Scientist: The target is a DUF1285 domain-containing protein from Alphaproteobacteria, possibly just one domain of it. What is the site like?

Colleague: It is a hydrophobic patch of helix, strand and loop, with charged residues around it. Every structure and binding effect here is computed, and none of these binders has been made or assayed.

Scientist: The target sequence is MSQKEIHNYDIRIATNGDWYHEGSKINRIELVKLFASVLHKKDDNKYWLITPKEEGTIEVDDAPFVITKFDHSGSNNSAKCWFTTNLGEEILLSKINPLRVEIDNQNNPRPYIYVFRGMEALILRSVYYEVVNFAVKDQSGEYGIWSDGSFFRIGYSD

The starting 65-residue minibinder is MKKSDYEEIVEEVLKDPGMKNIVRKILRSFDIKALEKAYEKYKEQGDPKANFLEFLLELYRKIQR

Folding the sequences together gives this model.
């Protein structure tokens, strides 16, 4: 089995999903998609560009992806909710790609959806308002959204 | 995406030594013959994934040497 080279790439993903190399924004989405195609979150909670021969860490300020679009169809337990990342990945909210909401130290929600390879996308605030507007209350009094036969909780009103 | 758009992106990569180095390292990890087969398959099916594979193949050809 060949030995891998270990690197620290000078790449950073900002909270808004923009990618930077050596402090300069990468403006071409095709290059961003190329880098994202080998991006993983490992068990050390660091983000890595991983190839068979080389690995290198990058910096990620919050999540490596952001959600820029929310779509839905159906209602209640027949609903399907779709989230689209800034790189065009369409994700069905489901048990396989679940939503979770973290509350930060300023009591603001930070909602995430699981994408793949250990990684999540941060749902941008303007998109999250759409999610909240779609939400319904379950029997326990918690607000959430139905998708793909499951209920995903986002919190309580009041 | 237009083919001329890919050519512009490739030129930008070739002009930036740091970016070129990272891109070359990533592309060396790919099985180019498998990518070519996937490209032809998606192109015949009319699948938009063919566009991204075309970009990768063009970048690979220009950056290898």
């Amino acid at each position: 089995m060949s030995q891998k080279e270990i690197h620290n790439y000078d790449i950073r993903i900002a909270t808004n999903g923009d990618w930077y190399h050596e402090g300069s924004k990468i403006n071409r989405i095709e290059l961003v998609k190329l880098f994202a195609s080998v991006l993983h979150k490992k068990d050390d909670n660091k983000y890595w560009l991983i190839t068979p021969k080389e690995e290198g860490t990058i910096e990620v300020d919050d999540a490596p992806f952001v959600i820029t679009k929310f779509d839905h169809s159906g209602s209640n337990n027949s609903a399907k909710c779709w989230f689209t990342t800034n790189l065009g990945e369409e994700i069905l909210l489901s048990k396989i790609n679940p939503l979770r909401v973290e509350i930060d130290n300023q009591n603001n929600p930070r909602p995430y959806i699981y994408v793949f390879r250990g990684m999540e996308a941060l749902i941008l605030r303007s998109v999250y308002y759409e999610v909240v507007n779609f939400a319904v209350k379950d029997q326990s009094g918690e607000y959430g959204i139905w998708s793909d036969g499951s209920f995903f909780r986002i919190g309580y009103s009041d | 995406m237009k083919k001329s758009d890919y050519e512009e992106i490739v030129e930008e990569v070739l002009k930036d030594p740091g970016m070129k180095n990272i891109v070359r390292k990533i592309l060396r990890s790919f099985d180019i013959k498998a990518l070519e087969k996937a490209y032809e398959k998606y192109k015949e099916q009319g699948d938009p994934k063919a566009n991204f594979l075309e970009f990768l193949l063009e970048l690979y050809r220009k950056i290898q040497r």

In the first design, Ile9 goes to Leu and Phe55 to Asn. Ile9 lies against the target's Arg28, Glu30 and Leu31, and Phe55 against Glu30.

Colleague: Predicted affinity is about level, so the start stays. Leu9 keeps the same partners and Asn55 hydrogen-bonds to Glu30, perhaps offsetting the lost ring. The binder's Asp5 gains a salt bridge to target Arg28 while its Glu12 loses one.

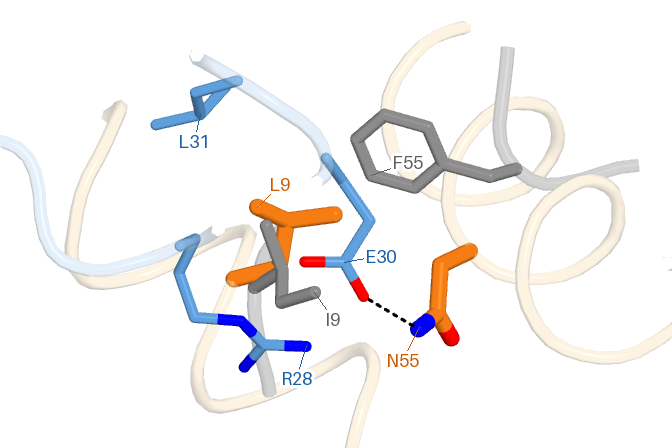
Ile9 to Leu and Phe55 to Asn, with old side chains gray, new ones orange, and the target's Arg28, Glu30 and Leu31 blue. Each close-up shows one of several predicted models, with close polar atoms joined by dashes; only those that persist from model to model count as bonds in the text.

Scientist: What about Asn21 to Arg, Lys41 to Arg and Leu53 to Tyr? None of these positions steadily touches the target.

Colleague: Predicted affinity rises, making this the best design so far. The new residues form no lasting target contacts either, so the interface doesn't explain the gain.

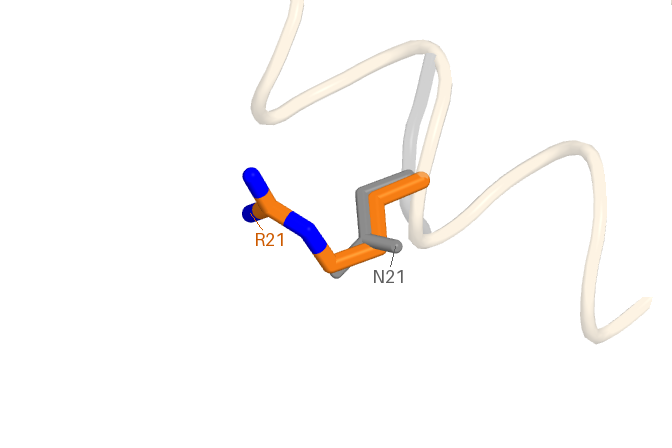
Asn21 to Arg, with no target residue near enough to draw.

Scientist: From there, take Met19 to Tyr, Ile22 to Gln and Ile26 to Met. All three meet the target's Phe35. Met19 also reaches its His21 and Ile26, Ile22 its Tyr9 and His21, and the binder's Ile26 its Leu34 and Val38.

Colleague: That is a far poorer predicted binder, with no reliable placement on the target. A polar amide and reshaped neighbors may fit the hydrophobic patch badly.

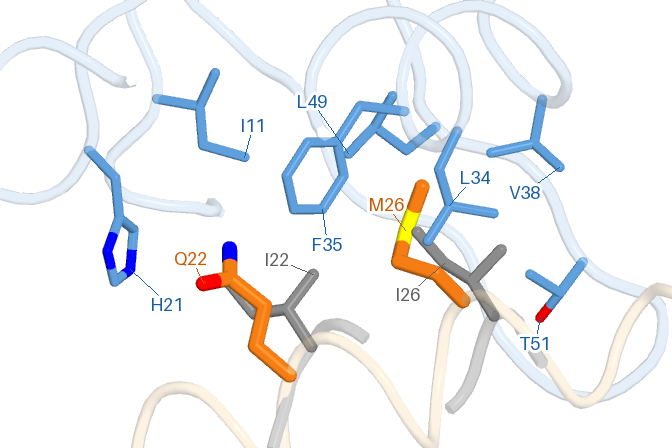
Ile26 to Met and Ile22 to Gln, overlaid on the earlier pose near the target's Leu34, Phe35 and Val38.

Scientist: And Lys25 to Arg, Ile26 to Val and Phe30 to Trp? Lys25 salt-bridges to the target's Glu54, while Ile26 and Phe30 share its Leu34 and Val38.

Colleague: Predicted affinity falls sharply, and the binding position becomes uncertain. The larger indole might crowd the target's helix, but these replacements can't be judged separately.

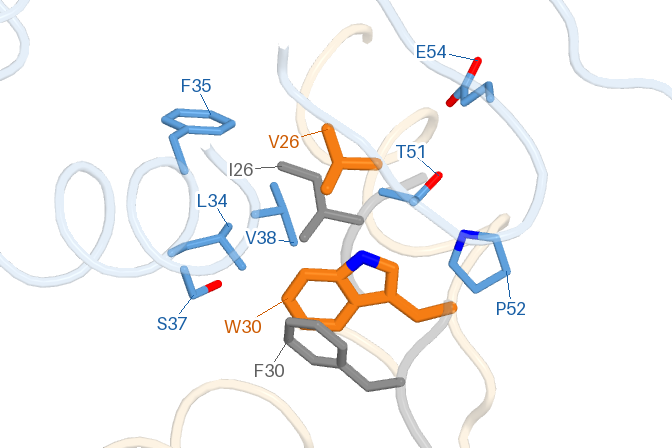
Ile26 to Val and Phe30 to Trp beside the target's Leu34, Phe35 and Val38.

Scientist: Suppose Glu12 goes to Gln, Gly18 to Arg and Ile26 to Gln. Glu12 pairs with the target's Arg28, Gly18 grazes its His21 and Glu22, and Ile26 sits on the hydrophobic patch.

Colleague: It is expected to be a much weaker binder, without a trustworthy pose. Gln12 lacks the charge for a salt bridge, and a long polar Gln26 may be costly to bury.

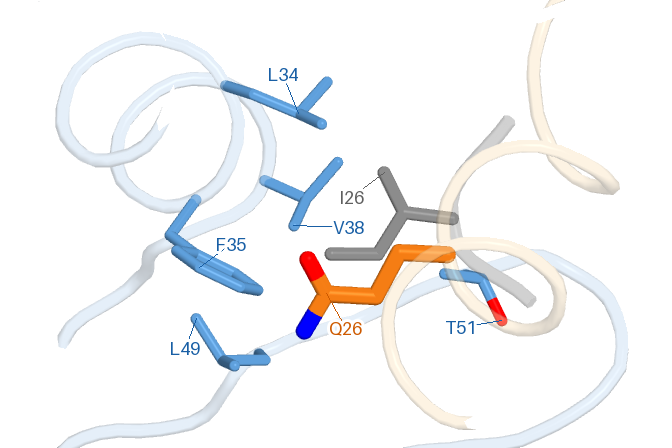
Ile26 to Gln, overlaid on the earlier pose by the target's Leu34, Phe35 and Val38.

Scientist: Next come Met1 to His, Ile9 to Tyr, Phe52 to Lys and Phe55 to Lys. All four touch the target's Glu30, with Ile9 also on Arg28 and Leu31, and Phe52 on Lys33.

Colleague: The set is predicted to impair binding severely, and no clear complex emerges. Lysines could complement Glu30, but removing both rings probably sacrifices packing, perhaps within the binder too.

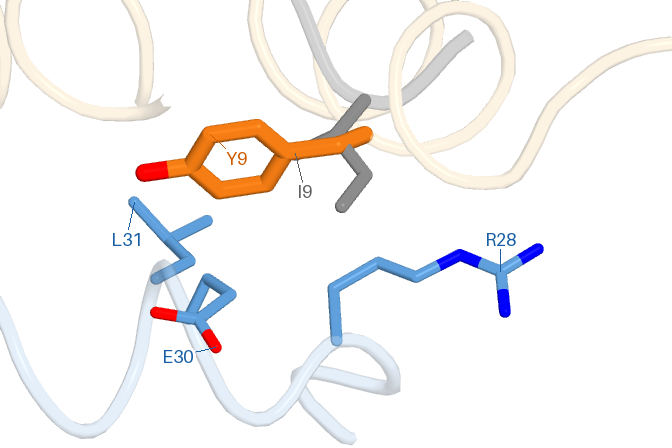
Ile9 to Tyr near the target's Arg28, Glu30 and Leu31.

Scientist: How about Asp5 to Lys, Lys25 to Ala, Ile26 to Thr and Arg61 to Asp? Lys25 has its bridge to target Glu54, Ile26 covers Leu34, Phe35 and Val38, and the others have no steady partner.

Colleague: These are predicted to boost binding greatly, giving a new best design so far. Ala25 still touches Glu54, and Thr26 keeps Leu34 and Val38. The binder's Arg21 now forms salt bridges with the target's Glu5 and Glu54 and a hydrogen bond with His7. Smaller side chains may let the helix settle into reach, though no single replacement can be credited.

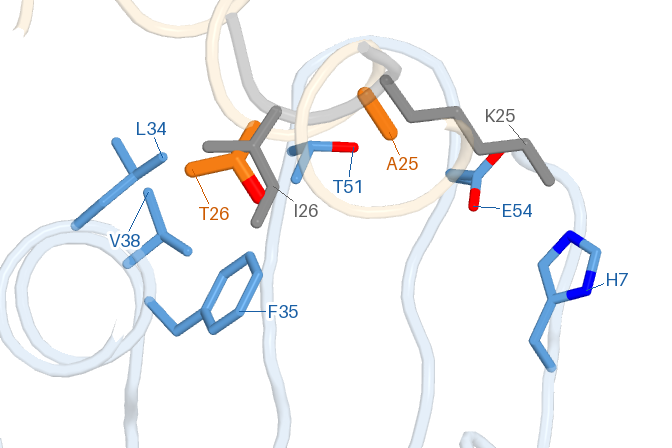
Ile26 to Thr and Lys25 to Ala with the target's Leu34, Val38 and Glu54.

Scientist: Building on that, consider Glu8 to Arg, Arg21 to Trp, Ala25 to Leu and Leu56 to Gly. Arg21 and Ala25 have the contacts you just described, Glu8 pairs with target Arg28, and Leu56 rests on Leu34.

Colleague: Predicted affinity falls steeply, and the docking is unresolved. Arg8 would face a like charge, Trp21 cannot form salt bridges, and glycine tends to loosen a helix, so several causes are plausible.

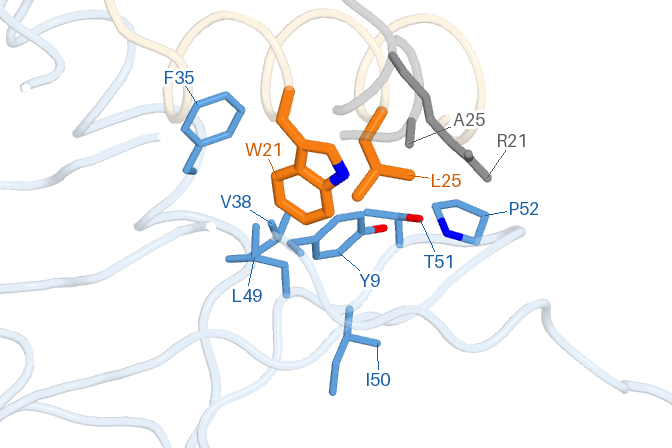
Arg21 to Trp and Ala25 to Leu, overlaid on the earlier pose near the target's Tyr9, Phe35 and Thr51.

Scientist: What of Glu8 to Tyr, Gly18 to Val and Ser29 to Ala? Besides Glu8's salt bridge, Gly18 skims the target's His21 and Glu22, and Ser29 its Val38, Ile50, Thr51 and Pro52.

Colleague: This is a much poorer predicted binder. Tyr8 only brushes Arg28, and Ala29 only brushes Val38 and Pro52. Val18 presses on His21, but the binder's Met19 loses target Ile26 and its Ile22 loses Ile11. Valine may be nudging the helix away, on top of the lost charge pair.

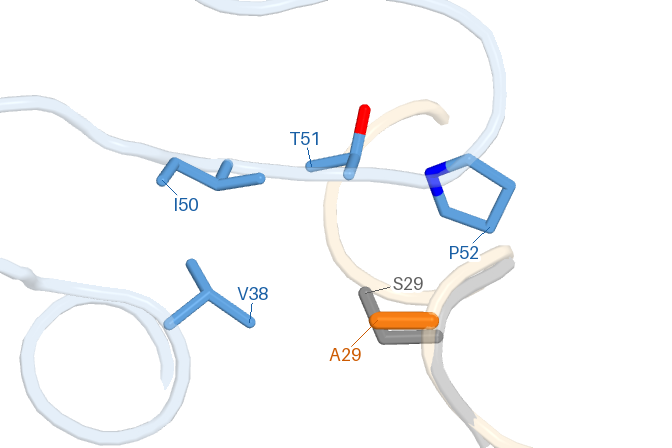
Ser29 to Ala beside the target's Val38, Ile50, Thr51 and Pro52.

Scientist: Then there is Glu8 to Asp, Glu12 to Ile, Ala25 to Ile and Leu59 to Thr. Both glutamates bridge to target Arg28, Ala25 meets Glu54, and Leu59 lightly touches Leu34.

Colleague: They are predicted to diminish binding heavily, leaving no dependable pose. Asp8 may be too short to reach Arg28, Ile12 is uncharged, and Ile25 may be too bulky.

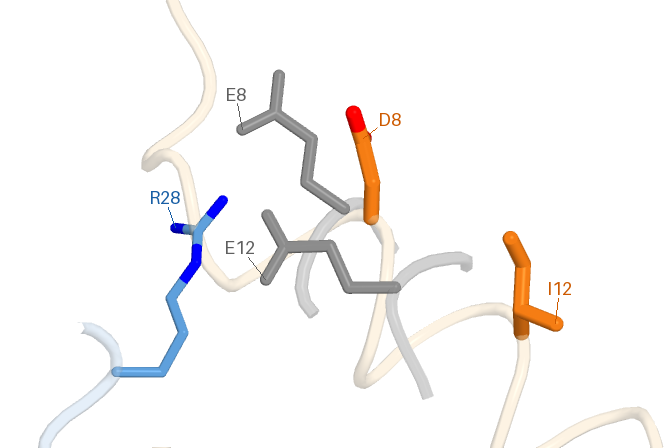
Glu12 to Ile and Glu8 to Asp, overlaid on the earlier pose at the target's Arg28.

Scientist: And Leu35 to Thr with Lys43 to Ala? Both are in the binder's third helix, without steady target contact.

Colleague: It is expected to be a stronger binder and becomes the best design so far. Neither new residue engages the target, but the binder's Ala25 gains Thr51 while its Phe30 eases off Leu34. Any benefit is probably indirect.

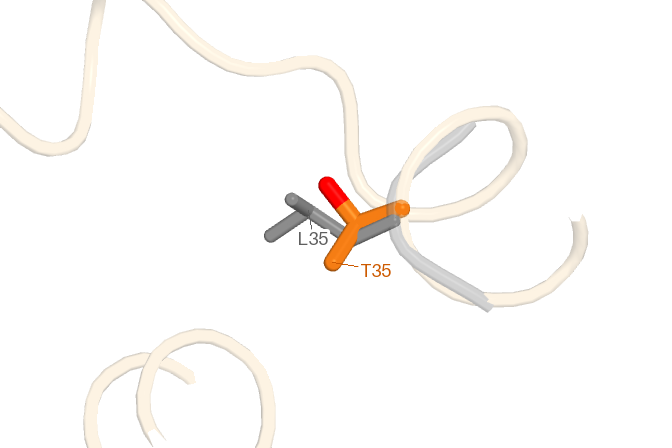
Leu35 to Thr, too far from the target for any of its residues to appear.

Scientist: On that design, take Ile9 to Leu, Ile22 to Met, Ser29 to Lys and Phe30 to Gly. Ile9 contacts the target's Arg28, Glu30 and Leu31, and Ile22 its Tyr9, Ile11 and Phe35. Ser29 and Phe30 make only glancing contact.

Colleague: Predicted affinity falls a long way. Met22 keeps its partners, but Leu9 loses Leu31, Lys29 and Gly30 hold nothing, and the binder's Glu8 loses its salt bridge. Leu9 was tolerated earlier, so the other replacements or the combination may be responsible.

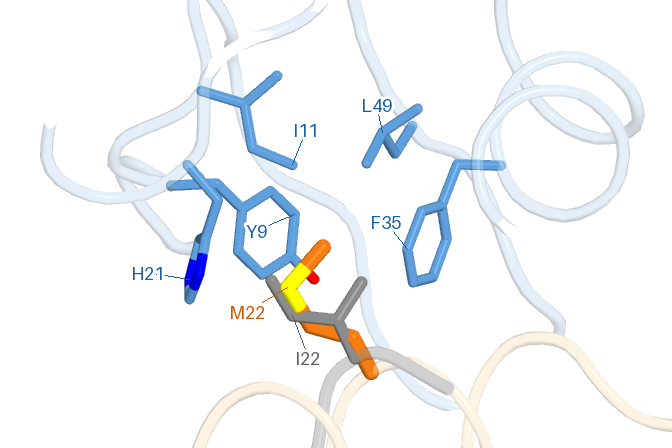
Ile22 to Met among the target's Tyr9, Ile11 and Phe35.

Scientist: What happens with Thr26 to Val, Arg28 to Gly and Glu44 to Ala? Thr26 touches the target's Leu34 and Val38, the binder's Arg28 lies along Pro52 and Lys53, and Glu44 has no regular partner.

Colleague: Predicted binding is essentially unchanged, so the best design so far stands. Val26 adds target Phe35, while Gly28 retains just a faint contact with Pro52, and these may cancel. Valine can evidently fit here, despite the earlier result alongside Arg25 and Trp30.

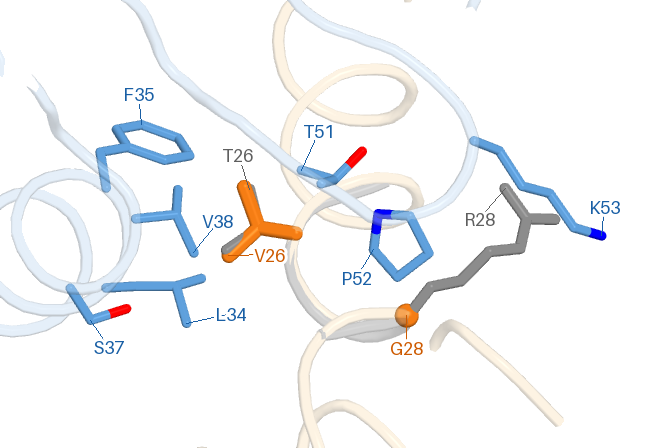
Thr26 to Val and Arg28 to Gly near the target's Leu34, Phe35, Val38 and Pro52.

Scientist: How about Val10 to Ala, Ala25 to Lys and Ile63 to Phe? Only Ala25 steadily touches the target, at Thr51 and Glu54.

Colleague: The result is a far weaker predicted binder. Lys25 restores the Glu54 salt bridge but loses Thr51, and the binder's Thr26 picks up Phe35. That hardly explains the drop, and Ala10 or Phe63 may disturb the binder's own packing.

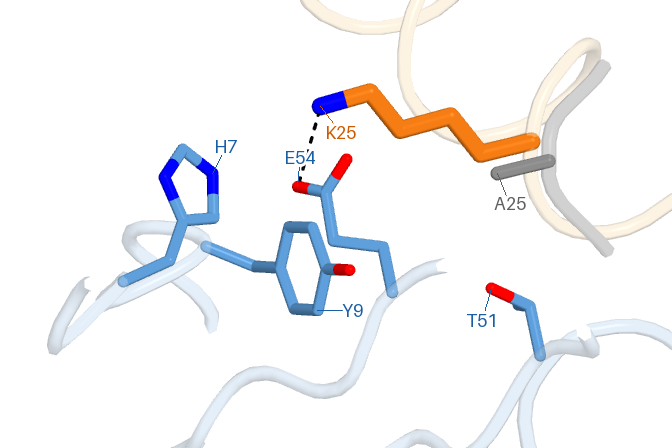
Ala25 to Lys by the target's Thr51 and Glu54.

Scientist: Consider Asp16 to Glu, Arg28 to Glu and Phe55 to Tyr. Asp16 sits near the target's like-charged Glu22, the binder's Arg28 along Pro52 and Lys53, and Phe55 on Glu30 and Leu31.

Colleague: These are predicted to impair binding substantially. Glu16 still faces Glu22, Glu28 bridges to Lys53, and Tyr55 reaches target Arg28. Despite further gains nearby, the binder's Glu8 loses its bridge and Ile9 loses Glu30 and Leu31. The added hydroxyl may displace the first helix.

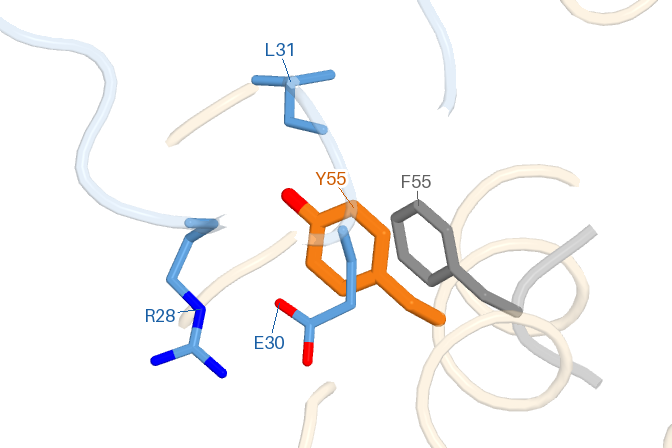
Phe55 to Tyr beside the target's Arg28, Glu30 and Leu31.

Scientist: And Tyr6 to Gly with Phe55 to Trp? Both lie on the target's Glu30, and Phe55 also on Leu31.

Colleague: Predicted affinity falls markedly. Gly6 loses its contact, Trp55 trades Leu31 for Leu34, and the binder's Phe30 regains Leu34. Glycine may weaken the first helix, or the larger ring may fit poorly.

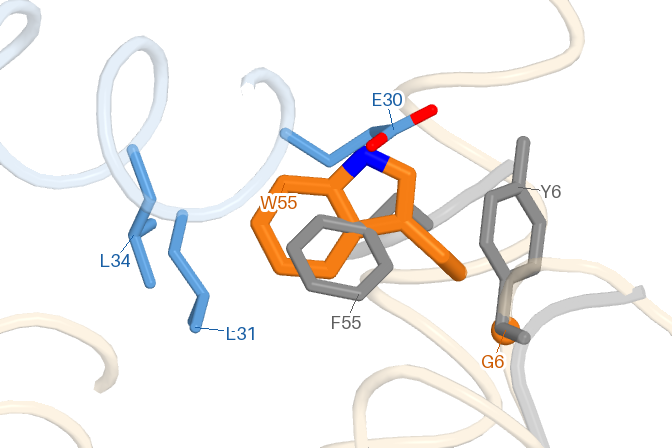
Phe55 to Trp and Tyr6 to Gly near the target's Glu30, Leu31 and Leu34.

Scientist: Which design is best overall?

Colleague: The one that added Thr35 and Ala43, while carrying Lys5, Arg21, Ala25, Thr26, Arg41, Tyr53 and Asp61 forward. It is a far better predicted binder than the start, with a confidently modelled interface. Its sequence is MKKSKYEEIVEEVLKDPGMKRIVRATLRSFDIKATEKAYERYAEQGDPKANFYEFLLELYDKIQR

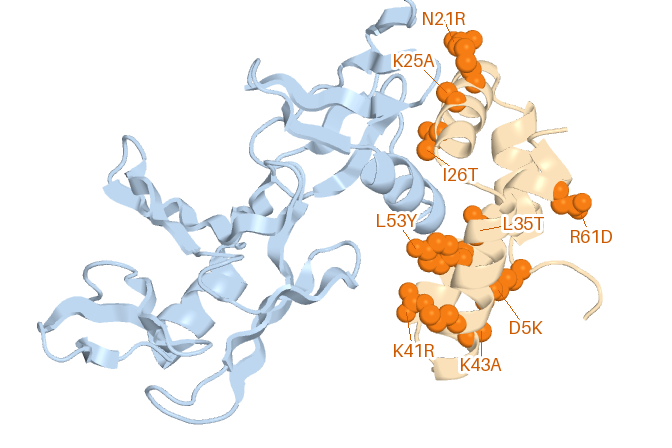
The whole final complex, with the target pale blue, the binder pale orange and side chains that differ from the start as orange spheres.

Scientist: So what does this target want?

Colleague: The predictions favor hydrophobic binder residues Ile9, Val13, Met19, Ile22 and Val23 over the target's Leu31, Leu34, Phe35 and their neighbors. They favor glutamates at binder positions 8 and 12 for target Arg28, and aromatic rings at 6, 52 and 55 along the target's helix. Small residues suit the second helix, with Ala at 25 and Thr or Val at 26. Arg21 can reach the target's Glu5 and Glu54, though those bridges are not established in the final model.

They disfavor losing the glutamates, adding bulk at binder positions 18, 25 or 55, and burying long polar side chains in the patch. A new salt bridge does not guarantee a predicted gain. Since the replacements all came in groups, each preference remains an inference.